# Mutating a minibinder against a Streptomyces PqqD family protein

The target was a PqqD family protein from Streptomyces.

Target sequence: MPDLHPASTVHATITERGGMLLDVRGRGRWYALTGSGALWWRHLAKGATADEAADAVAAHFGSDPERVRADMRNLARELQDRRLLHVYSRGRWHR

Starting minibinder: MTRKEAEELAKEILKEAEEEVKSDKEFALRIIKKLVEKGISKELIEGFLGFLSPEEKKEVEDYLNQ

Predicted structure:
């Protein structure tokens, strides 16, 4: 899975129960995350790969790692579609 | 809105939404309703990303489209 990074335009607030993202582009858009998605985002923000973050979430909640990885791939697609995550590529992503 | 202002608002909303909540749907709806109470237009609230059932997502979307 490619490296995914939170967009610099996103202000994230993460708690034990969940989280909120504010996309500051344009008029500003708010998104809510569940505890699992919020924890996953936190790990990505610290530099984990998407699958490393998913495995950490699975360990935290005692869930099947393969199921969590699939769930987080779906979440990642939703976030990429909204430009809240970027795919990191060598030499191009540093802006 | 500044990063500090956004963080303070989000912390307040998350703290209030977490109390006595029984489900992810209820949590999401509380967050959304509190954003509206604070003056955020429903069209700027995307609702919920993640793991609600299709029925739960529709309920959240229906609220936002009122």

None of these binders was made or assayed, so every structure and binding effect described here is a prediction.

## 1. R30K

R30K brought a predicted gain and became the working design. Neither arginine nor lysine at this position in the binder's second helix made steady contact with the target, and the positive charge was preserved. Elsewhere, binder Phe48 loosened its contact with target Ala32. The contacts did not explain the improvement.

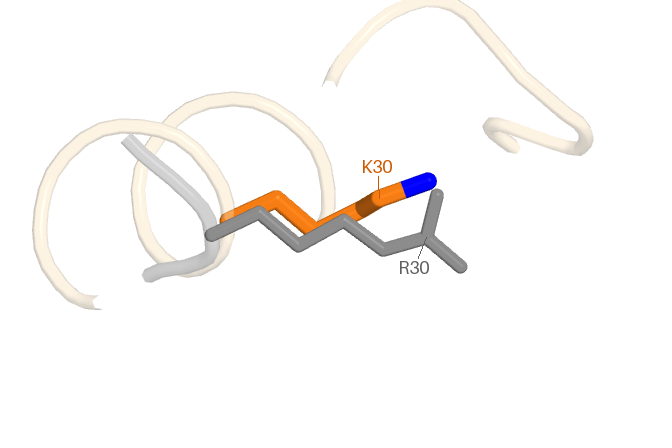
R30K is shown with the old side chain gray and the new one orange, while target residues, blue in these close-ups, are too distant to be drawn. Each close-up shows one of several predicted models, with close polar atoms joined by dashes; the discussion ignores those that don't recur across predictions.

## 2. I13L/F48K

With I13L/F48K, computed binding went down sharply, and the variant was discarded. Binder Ile13, in the first helix, had rested against target Met20, whereas the loop residue Phe48 had only grazed target Ala32. The variant could not be placed reliably on the target. A reshaped contact with Met20 or the new positive charge in the loop could have been responsible.

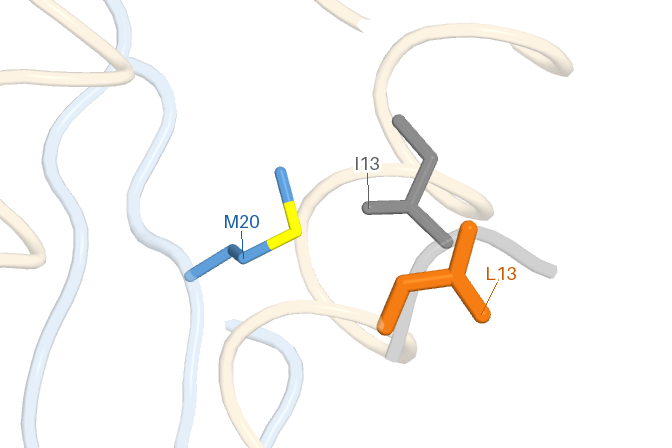
I13L is shown beside target Met20, with the variant laid onto the earlier design's pose.

## 3. A28L/E43D/F48A

The predicted effect of A28L/E43D/F48A was positive, and all three mutations entered the working design. In the binder's second helix, Leu28 reached target Ala32, Leu33 and Thr34, where alanine had made no steady contact. In the loop, Asp43 preserved glutamate's salt bridge with target Arg27 and the backbone hydrogen bond to target Arg29, while Ala48 only brushed target Glu78. Backbone pairing with target Ala32 passed from binder Leu49 to Glu46.

The added hydrophobic contact at Leu28 was a plausible source of the gain, although no mutation was tested alone.

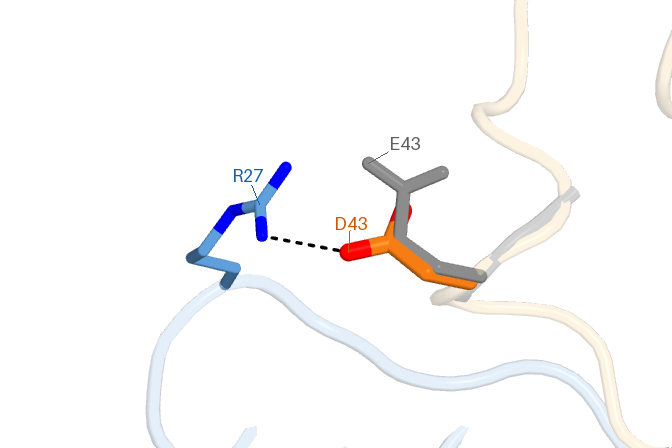
E43D is shown with target Arg27.

## 4. I13Y/F27E

I13Y/F27E was computed to be strongly unfavorable and was dropped. The binder adopted a different pose. Its Tyr13 left target Met20 for Leu33, Thr34 and Leu75, forming hydrogen bonds to Thr34 and the Gly37 backbone. Binder Glu27, in the second helix, hydrogen-bonded to target Thr15, whereas phenylalanine had lain against Arg17 and Gly18. The new polar contacts apparently could not make up for the original hydrophobic fit.

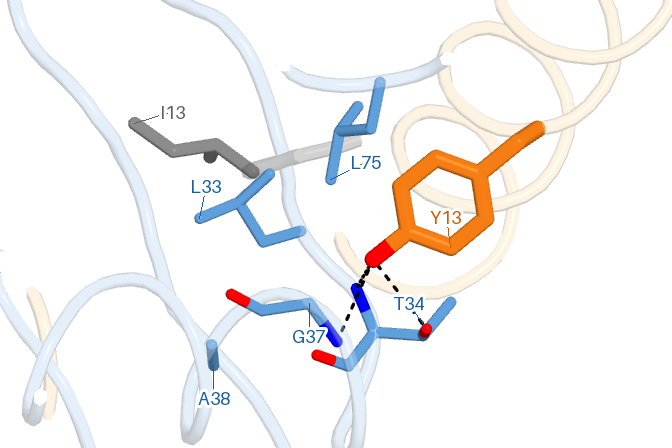
I13Y is shown with target Leu33, Thr34, Gly37, Ala38 and Leu75, with the old binder laid onto the new pose.

## 5. A6L

A6L was expected to hurt binding, so alanine stayed. In the binder's first helix, Ala6 touched target Trp30, and leucine kept that contact while also reaching target Leu22. However, binder Ala10 lost touch with target Met20, and binder Phe51 with target Ser36. The larger side chain may have propped the helix away from the surface, costing more than its extra contact was worth.

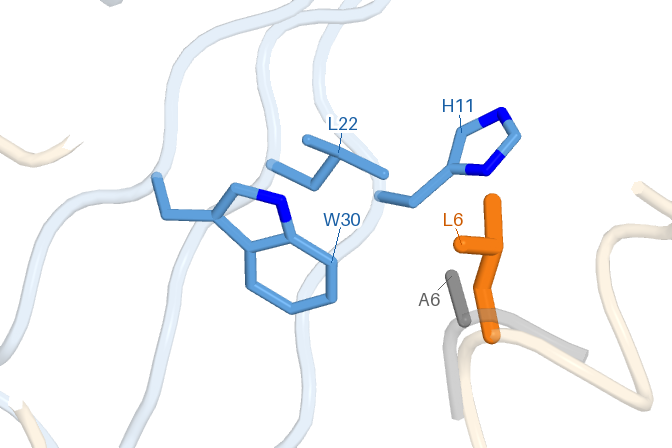
A6L is shown with target His11, Leu22 and Trp30.

## 6. D24I/F27L/L44Y

D24I/F27L/L44Y produced a large predicted loss and was set aside. No dependable binding pose emerged. In the working design, binder Asp24 formed a salt bridge with target Arg17 and touched Thr34, while binder Phe27 covered target Arg17 and Gly18. The binder's Leu44 leaned on target Arg27 and paired its backbone with Trp30. Removing both an acid and an aromatic ring beside Arg17 may have been costly, but the bulkier loop residue could also have contributed.

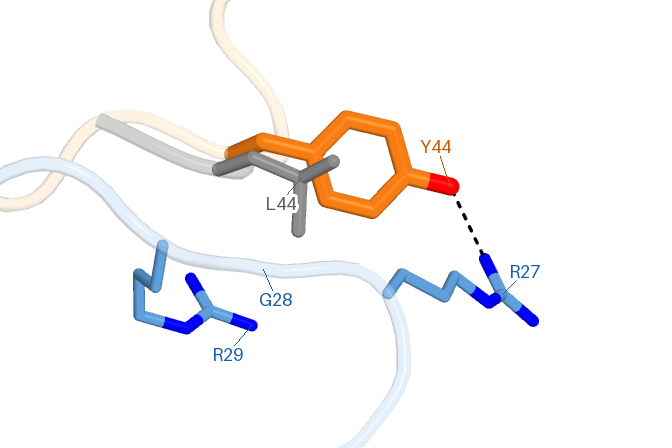
L44Y is shown with target Arg27, Gly28 and Arg29.

## 7. L9Y/L14Y/G50L

Computed binding fell steeply for L9Y/L14Y/G50L, and the working design was unchanged. In the binder's first helix, Tyr9 lost leucine's contact with target Trp30. Tyr14 retained contact with target Thr15, Gly19 and Met20, added Thr13 and Gly18, and hydrogen-bonded to the Gly19 backbone. In the binder's loop, Leu50 settled against target Leu75, which glycine had only skimmed.

Meanwhile, binder Ile13, Leu28 and Ile31 lost contact with target Met20, Thr34 and Ala32, respectively. Together, the larger side chains seemed to disturb the fit of both helices.

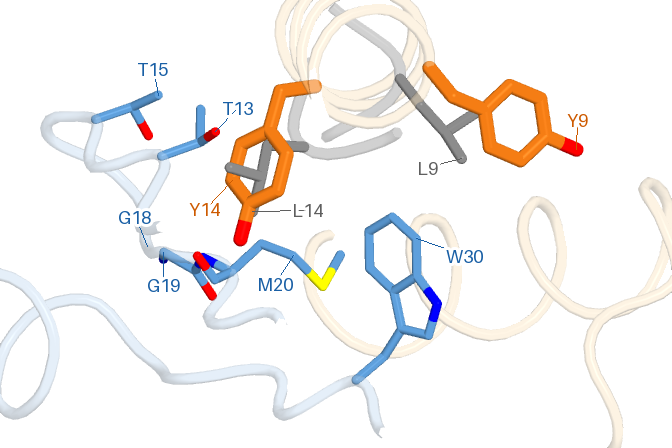
L14Y and L9Y are shown with target Thr13, Thr15, Gly18, Gly19, Met20 and Trp30.

## 8. F27A

The predicted effect of F27A was negative, and it was not kept. Binder Phe27 had lain against Arg17 and Gly18 in a target loop, but alanine made no steady contact. Binder Leu14 picked up target Gly18, and binder Phe51 lost target Ser36. An aromatic ring can lie flat against an arginine side chain and the exposed backbone of a glycine, so this single mutation suggested that the ring's coverage mattered.

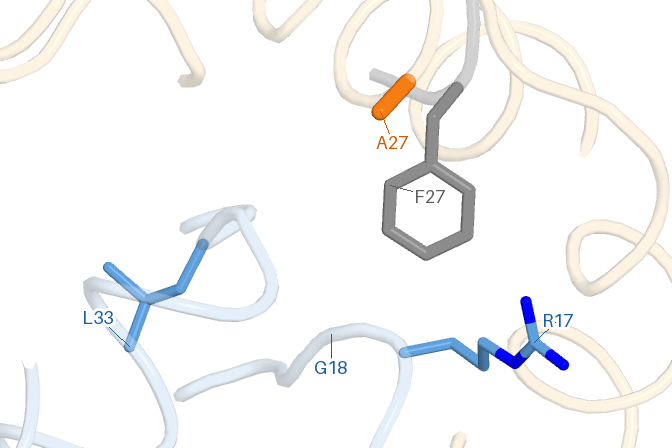
F27A is shown with target Arg17, Gly18 and Leu33.

## 9. L28Y/I45K/E46Q

L28Y/I45K/E46Q was expected to hurt binding severely and was rejected. Binder Tyr28 kept target Ala32 but lost Leu33 and Thr34. In the binder's loop, position 45 went from brushing target Trp30 to brushing Arg82. Gln46 lost glutamate's salt bridge with target Arg82, its contact with Tyr31 and its backbone hydrogen bonds with Trp30 and Ala32. Binder Asp43 and Leu44 also lost their backbone hydrogen bonds to the target.

The loop had thus come unpaired from the target strand, despite some new contacts nearby. Removing an acid and adding a lysine near this arginine-rich surface may have contributed, as may the bulk of Tyr28.

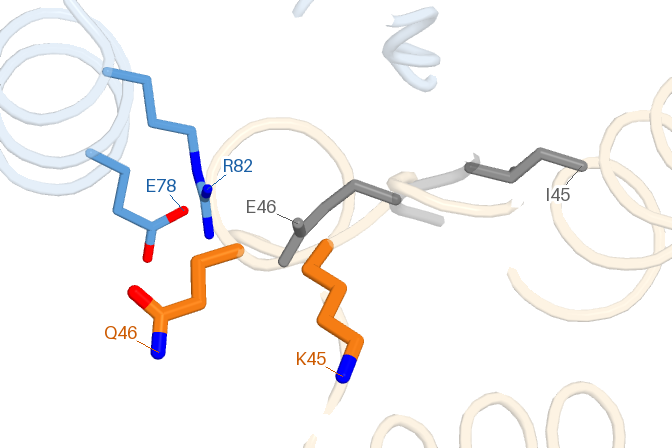
E46Q and I45K are shown with target Glu78 and Arg82, with the old binder laid onto the new pose.

## 10. L9N/K11N/I31W

A large predicted loss followed L9N/K11N/I31W, which went no further. The variant had no trustworthy pose. Binder Leu9 had contacted target Trp30, Lys11 had only grazed target Thr13, and Ile31, in the second helix, had sat against target Met20 and Ala32. Asparagine is polar and a poor helix former, and tryptophan may have been too large for the space beside Met20. These possible causes could not be separated.

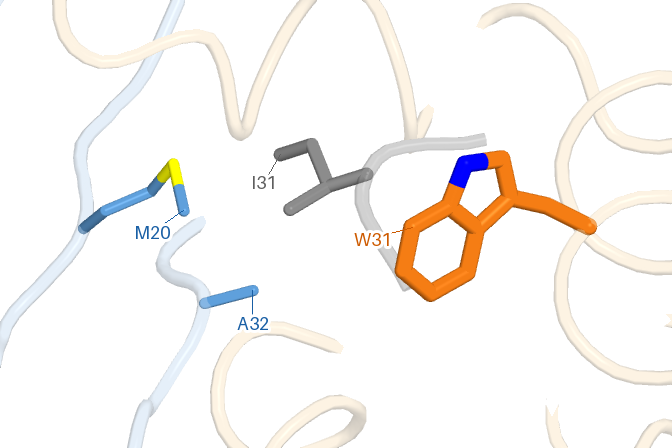
I31W is shown with target Met20 and Ala32, with the variant laid onto the earlier design's pose.

## 11. L14I/A48P

L14I/A48P was computed to be unfavorable, so neither mutation was retained. Binder Ile14 touched target Thr15, Gly19 and Met20 just as leucine had, and Pro48 remained at the margin, skimming target Ala32. Binder Glu46 gained a salt bridge with target Arg29 and binder Leu49 reached target Leu33, but binder Ala6 and Leu28 lost target Trp30 and Leu33, respectively. Isoleucine's branching or proline's rigidity may have shifted the fit, though the contacts gave no clear answer.

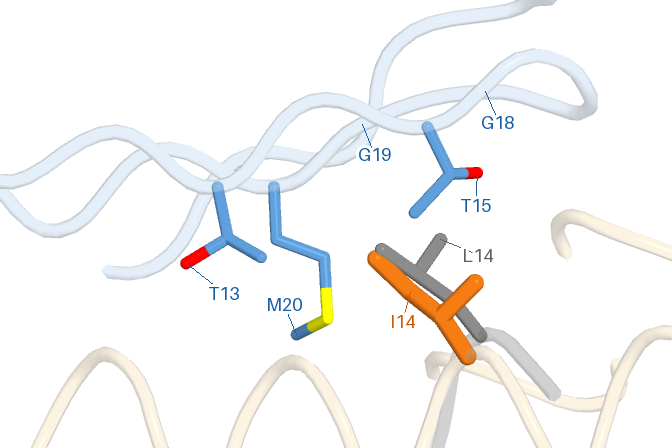
L14I is shown with target Thr13, Thr15, Gly18, Gly19 and Met20.

## 12. E7T/L44M

E7T/L44M left computed binding about the same and was not adopted. Position 7 of the binder's first helix only brushed target Thr13 with either side chain. Binder Met44 preserved the contact with target Arg27 and the backbone pairing with Trp30, and also reached Gly28. Binder Glu46 lost its backbone hydrogen bond with target Ala32. Flexible, unbranched methionine appeared to be an acceptable substitute for leucine here.

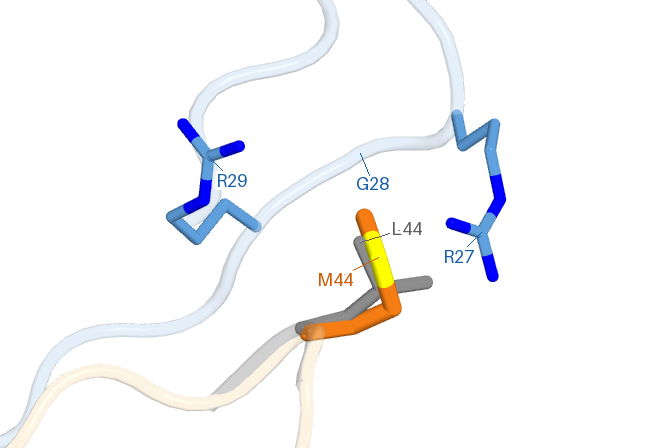
L44M is shown with target Arg27, Gly28 and Arg29.

## 13. I32V/F51H

Computed binding went up with I32V/F51H, which became the working design. Position 32 in the binder's second helix made no steady target contact before or after. In the loop, Phe51 had rested against target Ser36, Asp71 and Met72, whereas His51 touched only Asp71 and formed a hydrogen bond to it. A polar ring probably suited that carboxylate better than a nonpolar one, although an indirect contribution from Val32 could not be excluded.

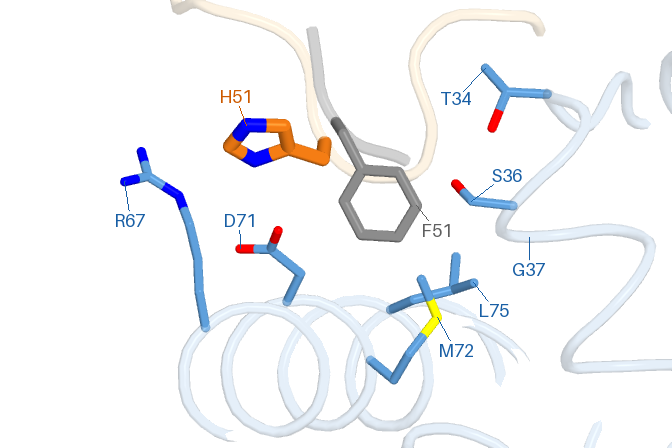
F51H is shown with target Thr34, Ser36, Gly37, Arg67, Asp71, Met72 and Leu75.

## 14. L9Q/L14E

The predicted effect of L9Q/L14E was strongly negative, and both leucines stayed. The variant's position on the target was uncertain. Binder Leu9 had met target Trp30, while Leu14 had covered target Thr13, Thr15, Gly19 and Met20. Polar replacements probably weakened the hydrophobic face of the first helix, and burying a glutamate beside Met20 would carry a cost for shedding its water.

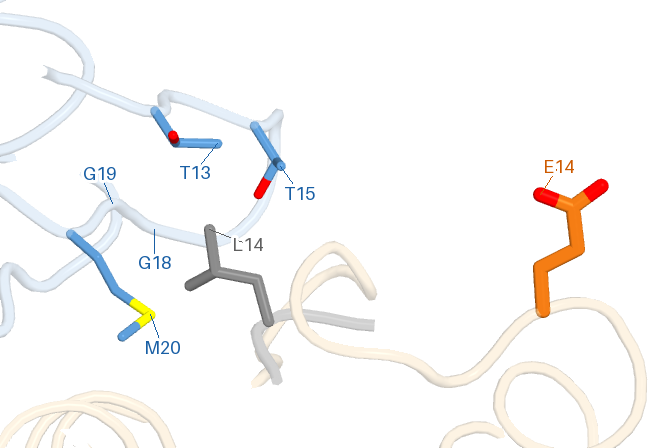
L14E is shown with target Thr13, Thr15, Gly18, Gly19 and Met20, with the variant laid onto the earlier design's pose.

## 15. F27L

F27L gave a predicted loss and was discarded. Binder Leu27 still touched target Arg17 but no longer reached Gly18. Binder Glu18 and Val21 gained hydrogen bonds to the target's Thr15–Arg17 stretch, while binder Ala6 and Asp24 lost target Trp30 and Thr34, respectively. Taken with F27A, this suggested that the site needed phenylalanine's broad, flat ring as well as its hydrophobicity.

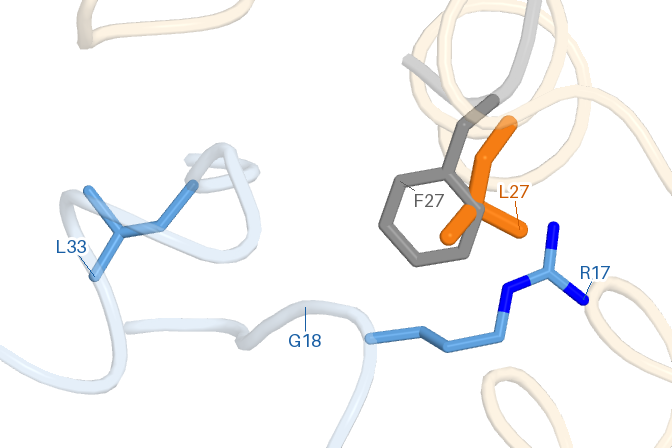
F27L is shown with target Arg17, Gly18 and Leu33.

## 16. S23T/L44I

S23T/L44I was expected to hurt and was not carried forward. Thr23, in a binder loop, brushed target Arg17, where serine had made no steady contact. Binder Ile44 kept leucine's contact with target Arg27 and its backbone pairing with Trp30. However, pairing with target Ala32 moved from binder Glu46 to Gly47 and Leu49, while binder Ile40 lost target Trp30 and Leu49 lost target Glu78. Isoleucine branches closer to the backbone than leucine or methionine and may have reshaped the loop, though Thr23 could share the blame.

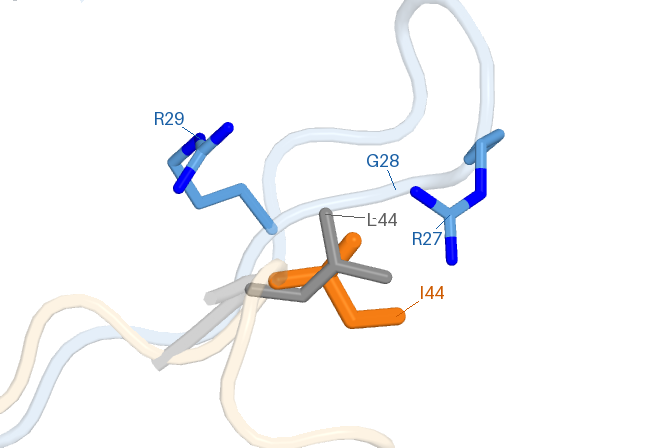
L44I is shown with target Arg27, Gly28 and Arg29.

## 17. A10G

With A10G, computed binding dropped a long way, so alanine was retained. The variant could not be positioned with confidence. The methyl group of binder Ala10 had nestled among target Thr13, Met20 and Trp30. Glycine probably left a cavity there and may also have destabilized the first helix, showing how much can depend on a small side chain.

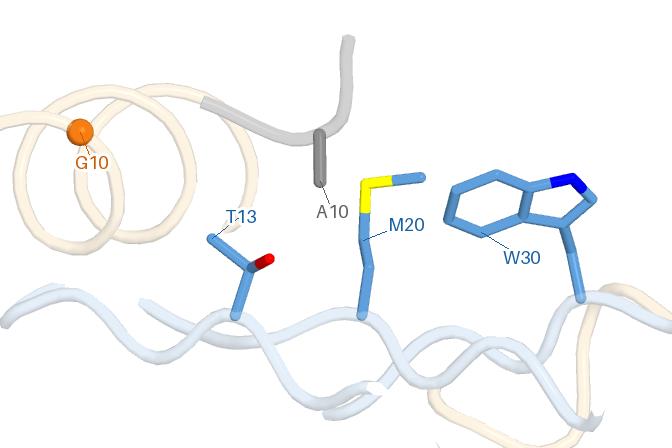
A10G is shown with target Thr13, Met20 and Trp30, with the variant laid onto the earlier design's pose.

## 18. K11L

K11L was computed to be roughly neutral and was not adopted. Binder Leu11 made firmer contact with target Thr13 than lysine had. The position appeared to lie at the rim of the interface, where extra hydrophobic contact offered little.

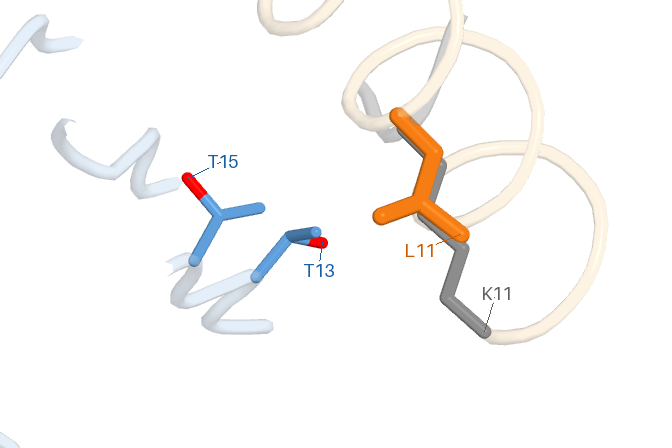
K11L is shown with target Thr13 and Thr15.

## The final design and what the target wants

The best design was variant 13, carrying A28L/R30K/I32V/E43D/F48A/F51H. Its computed binding was far above that of the starting design, and its interface was predicted with confidence.

Final sequence: MTRKEAEELAKEILKEAEEEVKSDKEFLLKIVKKLVEKGISKDLIEGALGHLSPEEKKEVEDYLNQ

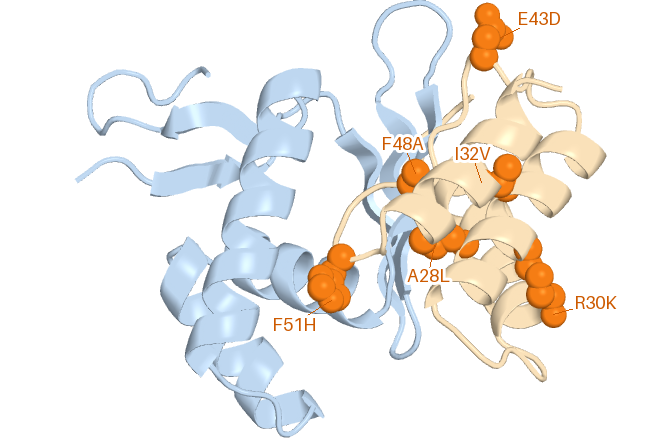
The final complex is shown with the target pale blue, the binder pale orange and the side chains that differ from the start as orange spheres.

The predictions favored a closely fitted hydrophobic face over the target's strands, centered on Met20 and Trp30. On the binder, this meant small alanines at 6 and 10, with aliphatic side chains at Leu9, Ile13, Leu14, Ile31 and Leu35, and Leu28 reaching target Ala32 to Thr34. They also favored an aromatic Phe27 against target Arg17 and Gly18. Single mutations supported Ala6, Ala10 and Phe27, while the other preferences rested on combined mutations or contacts alone.

In the binder's loop, the predictions favored backbone pairing with the target strand from Arg29 to Ala32, with leucine or methionine at 44. Polar residues met complementary partners: binder Asp43 and Glu46 paired with target Arg27 and Arg82, and binder His51 and Lys57 with target Asp71 and Glu78.

The changes to avoid, according to the predictions, were enlarging Ala6, removing the methyl of Ala10 and shrinking Phe27. Variants that put polar or bulky residues into the hydrophobic face, or unpaired the loop, also fared poorly, even when they formed new contacts.